Scientist: The target is a phosphoribosyltransferase domain-containing protein from Bacteria candidate phyla: MPNIKKIKRLMDETEIRETIVKMVDKILTIYSNDLARIVLVGVKTRGVPIAQIVSKIIKEKTDTSVPVVILDIKIYNDDLSFAADGQAITQPPDSSVDISSKILIVCDDVAWTLATNEVVHEILVAYQPAEIKFSVLVDRFEWHSANKEMCAPSFVGLKQSTTSNQIVKVCFKETYDGQTAVWLCEKEESNK

The starting nanobody, numbered sequentially along its chain, is: QVQLQESGGGLVQAGGSLRLSCAGSGRTDDIDFMAWFRQAPGKEREFVSSIFLDSGFTVYRDSVKGRFTIARDNAANAVYLQMNSLKPEDTAVYYCAAFEGEIHLDYWGQGTQVTVSS

Computed backbone of the complex, before any changes:
């Protein structure tokens, strides 16, 4: 891992929540008549808390429980599952969520080149969903380089301009990243 | 910090084969997966194949399934793409990429030209 220095806090916990509420409002504008067909796909690690917050806000606004499924691409072996202590589980307890013919809203913390989204898209199409849409808290929008039609996020919290030496780091207490916040960071300048 | 170098490109007739190699150097311990992308003239860069370094799981673009095989050699810090039954539509610059997923870093090679003639 390169040395990473936090430069600026882009959002605190309250601002993150407010941002996700706005993202949910956009989702509901499009899908309020289709909530029963939505499945949220949380990309591990930090997409999972985002998907959970989205589901909670949808429940608060509509009294509808939208299921959350976890995708751990690091240890994925052709089943959609969640990992516990590095062990893949093909079905979590009480999971009966079938994603075929569903509207999949993939939640992740940061979009950059969209290469990861393209990989996720190729994994998920095997389940024959009706739609795949991407939702990200932060979009490093200038760096999109993969298939934008299928892989660019439809729901974006913050569009953030970065240089090639900068990254965006999203921290959640739930994933043991320290305090919940979004940071603009700089990689150490060992390449100069 | 991670440097990637592709090799193995060239000119080949339709139906032929090529094997691309991608050698990584530098701080490779944090790389979660490596992938091949390609870009044809006038088109956006597109995903071809990936391999997850811990699990060995592979993903392929539908149009290359059964023709292309991605493999890894973790001891050599290298990834290979065996391309069989090549078609003119496979003509592109092929890029190797490596991804550190926790902080969303990706590293890219310079690309290697593959040209498939009729």
């Amino acid at each position: 891992m390169p040395n990473i220095k936090k430069i600026k806090r882009l959002m605190d916990e309250t601002e993150i929540r407010e941002t996700i509420v706005k993202m949910v409002d956009k989702i509901l504008t499009i899908y309020s008549n289709d909530l029963a067909r939505i499945v949220l796909v949380g990309v591990k690690t930090r997409g999972v808390p985002i998907a959970q917050i989205v589901s909670k806000i949808i429940k608060e606004k509509t009294d509808t429980s939208v299921p959350v499924v976890i995708l751990d691409i690091k240890i994925y072996n052709d089943d959609l599952s969640f990992a516990a202590d590095g062990q893949a589980i093909t079905q979590p307890p009480d999971s009966s969520v079938d994603i075929s013919s569903k509207i999949l809203i993939v939640c992740d913390d940061v979009a950059w080149t969209l290469a990861t989204n393209e990989v996720v898209h190729e994994i998920l199409v095997a389940y024959q969903p009706a739609e795949i849409k991407f939702s990200v808290l932060v979009d490093r929008f200038e760096w999109h380089s993969a298939n934008k039609e299928m892989c660019a996020p439809s729901f974006v919290g913050l569009k953030q301009s970065t240089t090639s030496n900068q990254i965006v780091k999203v921290c959640f207490k739930e994933t043991y990243d320290g305090q919940t916040a979004v940071w603009l960071c700089e990689k150490e300048e060992s390449n100069k | 910090q991670v440097q990637l170098q592709e090799s193995g490109g060239g000119l080949v007739q339709a139906g032929g084969s090529l094997r691309l190699s991608c050698a990584g150097s530098g701080r490779t311990d944090d790389i979660d997966f490596m992938a091949w992308f390609r870009q044809a003239p006038g088109k956006e860069r597109e995903f071809v194949s990936s391999i997850f370094l811990d699990s060995g799981f592979t993903v392929y673009r539908d149009s290359v399934k059964g023709r292309f095989t991605i493999a890894r050699d973790n001891a050599a810090n290298a990834v290979y793409l065996q391309m069989n039954s090549l078609k003119p539509e496979d003509t592109a610059v092929y890029y190797c990429a490596a991804f550190e997923g926790e902080i969303h870093l990706d590293y890219w090679g310079q690309g290697t030209q593959v040209t498939v003639s009729s």

Colleague: All structures and outcomes here are computed predictions rather than measurements.

Scientist: In the first trial, does D32N+F99W+D106Y make the nanobody bind better?

Colleague: No, predicted binding is far worse. Originally, binder Asp32 forms a salt bridge with target Lys74, binder Phe99 rests on target Ala115, and binder Asp106 meets target Trp112 and hydrogen-bonds to Thr113. The variant has no reliable placement, and no single substitution can be blamed. The starting design remains the template.

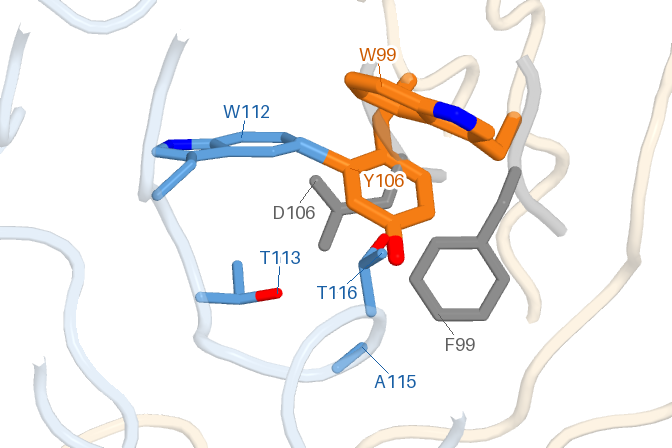
D106Y and F99W near target Trp112, Thr113 and Ala115, with old side chains gray, new ones orange and target residues blue. Only one of the repeated predictions is pictured each time, with dashes for its possible hydrogen bonds; the text counts only contacts that most of the models share.

Scientist: Does V59Y reduce binding?

Colleague: Yes, sharply, in the prediction. Binder Val59, in CDR2, lies against the target's helical Glu122 and Ile123. With tyrosine, no dependable complex emerges, perhaps because the ring is too bulky.

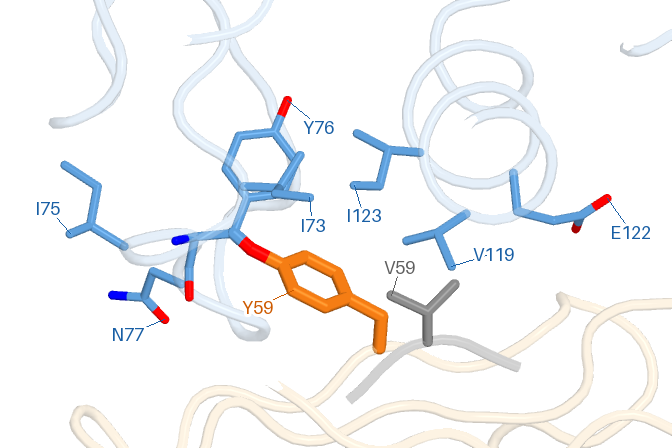
V59Y beside target Tyr76, Glu122 and Ile123.

Scientist: Tell me if V59I compromises binding.

Colleague: It doesn't; it strengthens predicted binding and enters the template. Isoleucine keeps the contact with target Ile123, though not Glu122. Its extra carbon may fit the greasy surface better, but the contacts alone don't explain the gain.

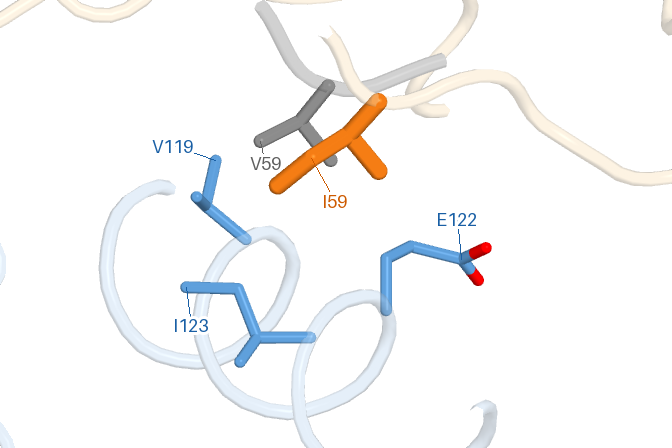
V59I with target Val119, Glu122 and Ile123.

Scientist: Does R27Q+L105P+D106S improve binding?

Colleague: No, computed binding is much worse. The template's Arg27 touches target Met1, while its CDR3 residues Leu105 and Asp106 meet target Pro2 and the Trp112–Thr113 pair, respectively. The variant cannot be placed with confidence. Proline might distort CDR3, but its effect isn't isolated.

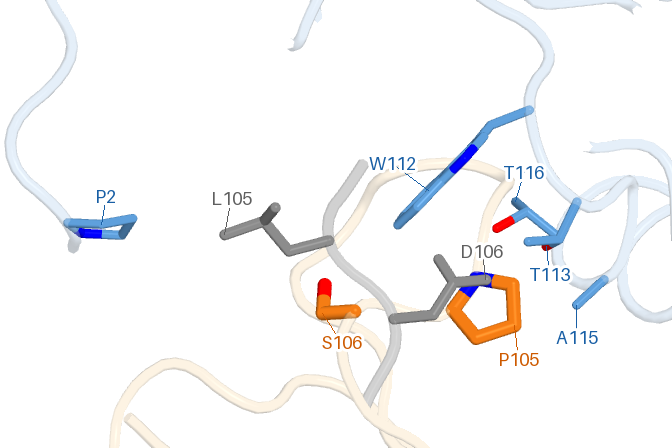
D106S and L105P, overlaid on the template's pose, near target Pro2, Trp112 and Thr113.

Scientist: Does F52Y weaken binding?

Colleague: Yes, the predicted loss is large. Binder Phe52, in CDR2, nestles against target Ile73 and Tyr76; tyrosine trades Tyr76 for Lys74 and Val119. Hydrogen bonds from binder Ser55 and Asp106 disappear, and binder Asp62 approaches the similarly charged target Glu122. Accommodating the hydroxyl may shift the whole interface.

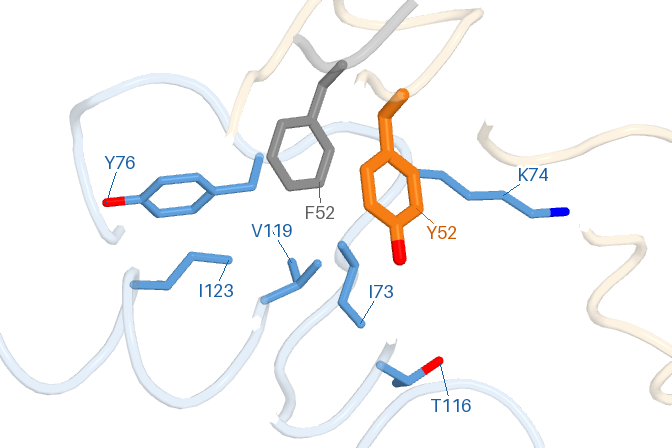
F52Y among target Ile73, Lys74, Tyr76 and Val119.

Scientist: Tell me whether E100I compromises binding.

Colleague: Yes, modelled binding is badly compromised. Binder Glu100, in CDR3, only grazes target Met1, and isoleucine makes no consistent contact. So small a contact change doesn't explain the drop.

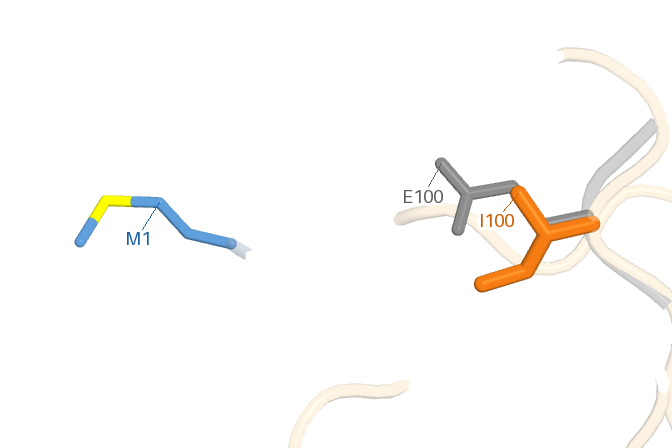
E100I with target Met1.

Scientist: Does F52L+F57E+H104R make it bind better?

Colleague: No, it is predicted to bind far worse. Binder Leu52 meets target Lys74 and Ile75 instead of Ile73 and Tyr76. Binder Phe57 lies along target Tyr76, Asn77 and Asp78, whereas glutamate merely skims that region, possibly repelled by Asp78. Binder His104 touches target Val110 and hydrogen-bonds to Asp109; arginine instead forms salt bridges with Asp108 and Asp109. Those bridges don't rescue the combination.

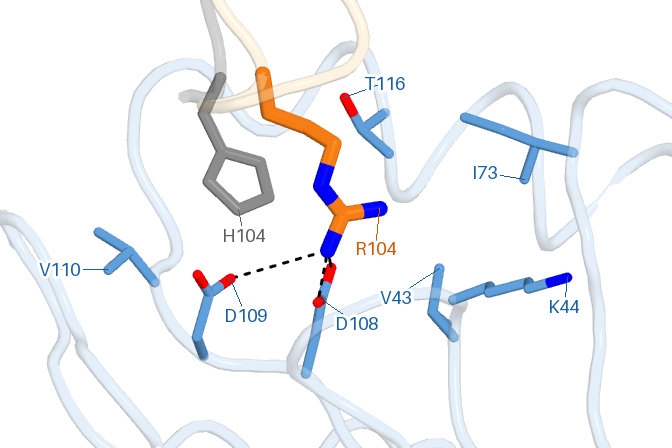
H104R near target Asp108, Asp109 and Val110.

Scientist: Does I59F reduce binding?

Colleague: Yes, computed binding falls steeply. Binder Ile59 sits against target Ile123, but phenylalanine leaves no trustworthy pose. Since tyrosine behaves similarly, ring bulk is a likelier problem than the hydroxyl.

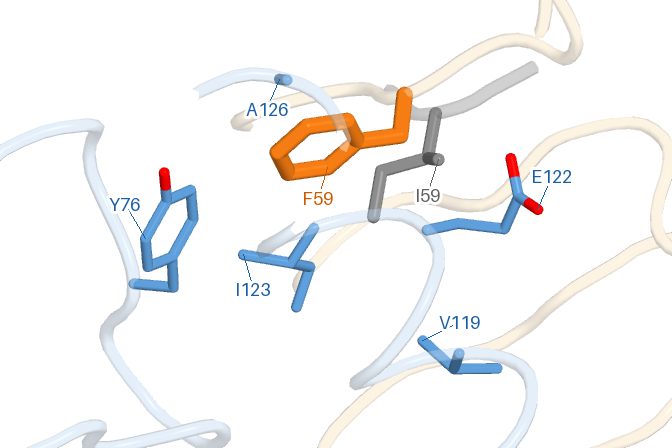
I59F beside target Glu122, Ile123 and Ala126.

Scientist: Is binding compromised by S55V?

Colleague: Yes, severely, according to the prediction. Binder Ser55, in CDR2, hydrogen-bonds to the backbone of target Tyr76. Valine has no hydroxyl and leans on target Ile75 instead, apparently a poor exchange despite added contacts elsewhere.

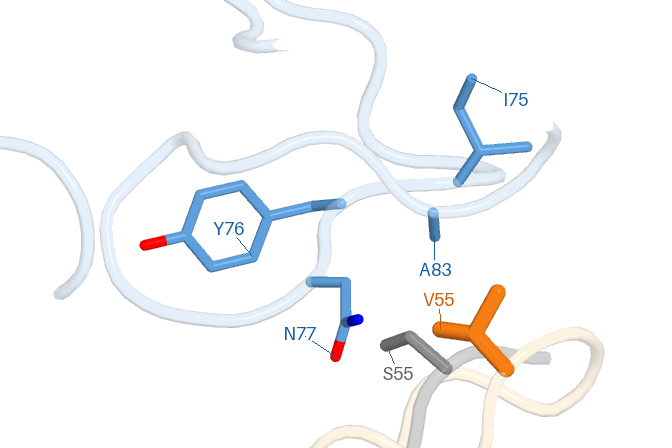
S55V near target Ile75, Tyr76 and Asn77.

Scientist: Does L53P improve binding?

Colleague: Yes, predicted binding goes up, and the template takes on L53P. Binder Leu53 has no lasting contact, and proline just brushes target Lys74. However, neighboring binder Asp54 and Ser55 gain contacts with target Ile75 and Asn77, respectively. Proline restricts the backbone, so it may hold CDR2 in a helpful shape.

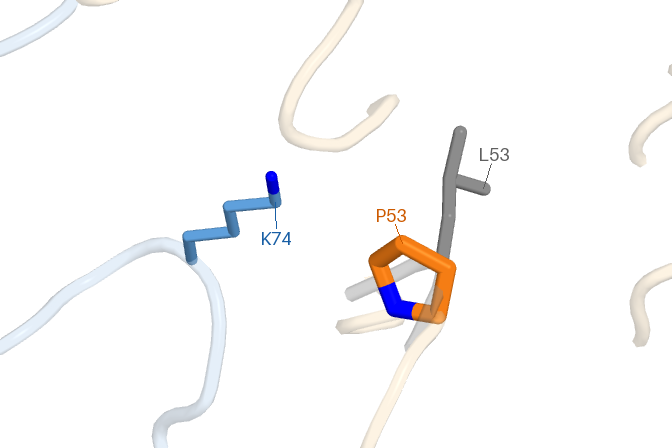
L53P beside target Lys74.

Scientist: Does P53E+F57Q+F99S reduce binding?

Colleague: Yes, it lowers modelled binding. Binder Glu53 engages target Lys74 more fully, but binder Gln57 loses target Asp78. Binder Ser99 swaps packing against target Ala115 and Thr116 for a hydrogen bond to Thr116. Removing both aromatic rings may cost more than the new contacts return.

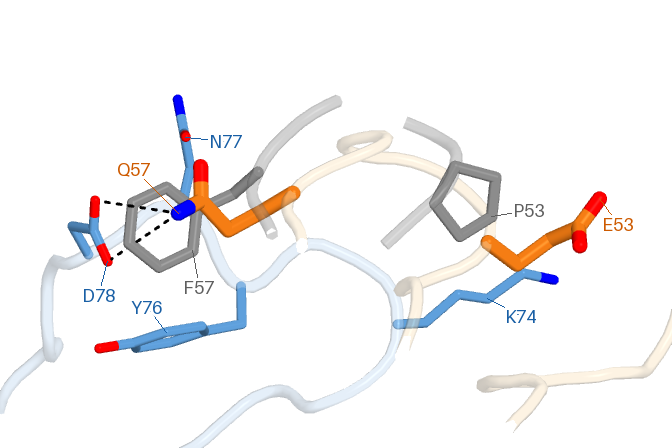
F57Q and P53E with target Lys74, Tyr76, Asn77 and Asp78.

Scientist: Tell me if S50M+G101R+L105Q compromises binding.

Colleague: It doesn't; predicted binding strengthens, and all three join the template. Binder Ser50 and Gly101 have no stable contacts. The new Arg101, in CDR3, forms a salt bridge with target Asp108, hydrogen-bonds to the Lys44 backbone and rests against Thr116. Binder Gln105 keeps leucine's contact with target Trp112 and adds a hydrogen bond to Lys187, while binder Met50 grazes target Ile73 and Val119. Binder Asp54 also gains a backbone hydrogen bond with target Lys74. Arginine looks influential, but the credit can't be divided.

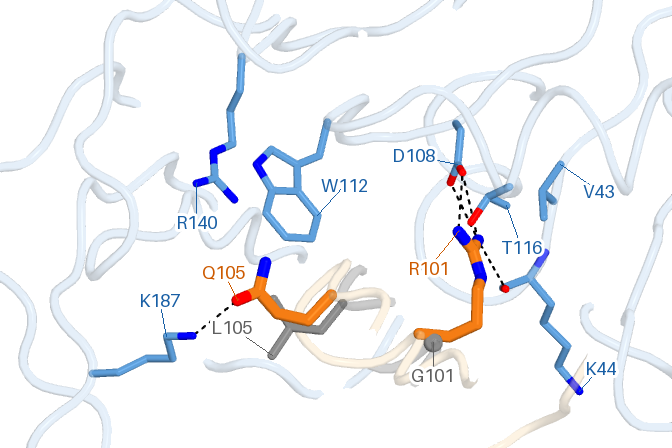
L105Q and G101R among target Lys44, Asp108, Trp112 and Lys187.

Scientist: Does I103T make it bind better?

Colleague: No, it is expected to bind worse. Binder Ile103, in CDR3, contacts target Met1, Pro2 and Ile167. Threonine loses Met1 and, being smaller and more polar, probably suits this hydrophobic patch less well.

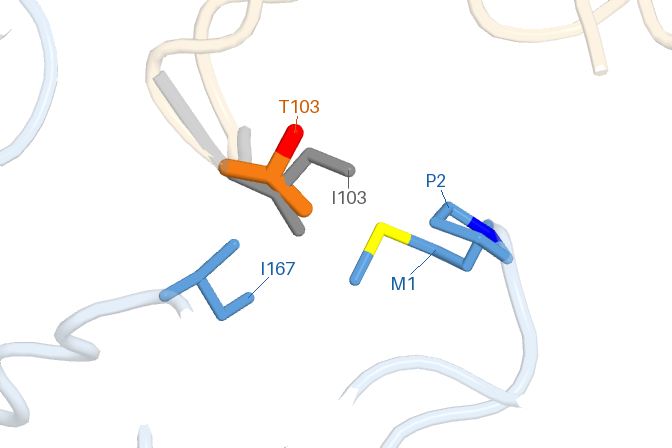
I103T with target Met1, Pro2 and Ile167.

Scientist: Does F99T reduce binding?

Colleague: Yes, computed binding drops. Binder Phe99 covers the target's helical Ala115, Thr116 and Val119, whereas threonine scarcely reaches the first two. This lone substitution suggests that the ring's broad surface matters.

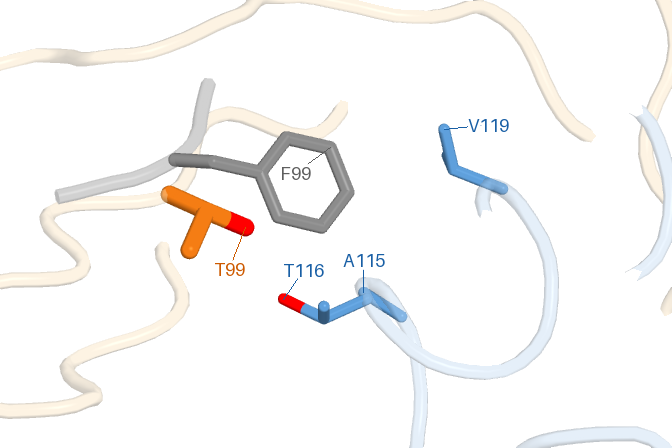
F99T near target Ala115, Thr116 and Val119.

Scientist: Does F52M compromise binding?

Colleague: No, predicted binding is about the same, and the template keeps Phe52. Both side chains contact target Ile73, Tyr76 and Ile123. Flexible, nonpolar methionine seems able to fill the ring's place.

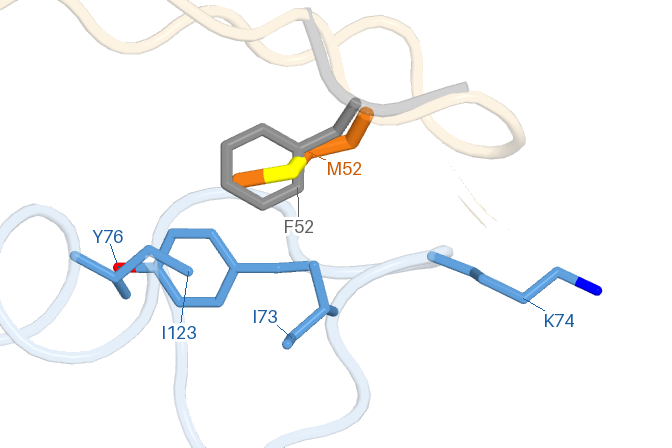
F52M among target Ile73, Tyr76 and Ile123.

Scientist: Does P53S+S55G+F99L improve binding?

Colleague: No, modelled binding is far worse. Binder Ser53 loses target Lys74, and binder Gly55 loses target Tyr76 and Asn77. Binder Asp54's backbone hydrogen bond goes too, while binder Leu99 retains only target Ala115. A looser CDR2 and reduced helix coverage could both contribute.

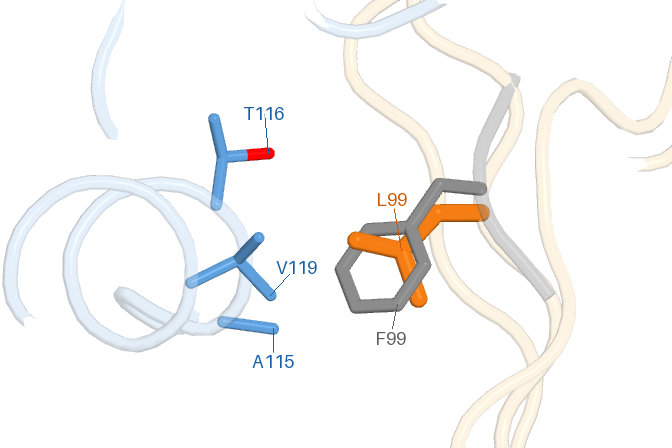
F99L beside target Ala115, Thr116 and Val119.

Scientist: Which design comes out best overall?

Colleague: The template carrying S50M+L53P+V59I+G101R+L105Q, which has a confidently modelled interface and is predicted to bind far better than the start: QVQLQESGGGLVQAGGSLRLSCAGSGRTDDIDFMAWFRQAPGKEREFVSMIFPDSGFTIYRDSVKGRFTIARDNAANAVYLQMNSLKPEDTAVYYCAAFEREIHQDYWGQGTQVTVSS

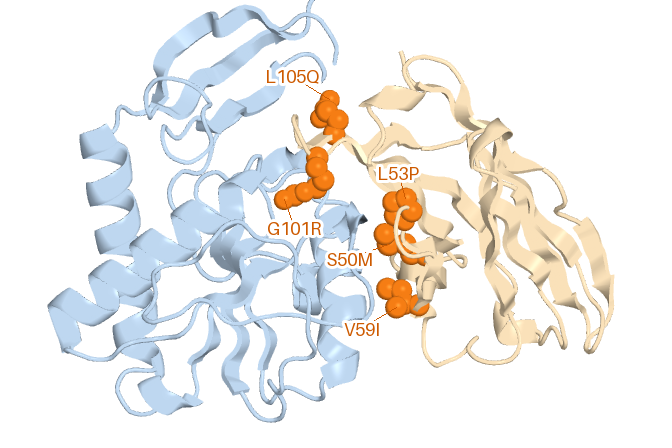
The whole final complex, with the target pale blue, the binder pale orange and side chains that differ from the start as orange spheres.

Scientist: What does this target want from a binder?

Colleague: In the binder's CDR2, the predictions favor phenylalanine or methionine at 52, proline at 53, and serine at 55 to hydrogen-bond with the target's Tyr76 backbone. Isoleucine is preferred at 59, against target Ile123. Binder Phe57 covers the target's Tyr76 loop, though it is only replaced in combinations.

In CDR3, they favor phenylalanine at 99 against the target helix and isoleucine at 103 on the hydrophobic patch. Binder Arg101 and Gln105, favored as a group with Met50, supply polar partners for target Asp108 and Lys187. Binder His104 and Asp106 retain hydrogen bonds to target Asp109 and Thr113.

The predictions argue against giving the binder aromatic rings at 59, tyrosine at 52, valine at 55, or threonine at 99 or 103. They also disfavor isoleucine at 100, so a position that hardly meets the target isn't necessarily free to change.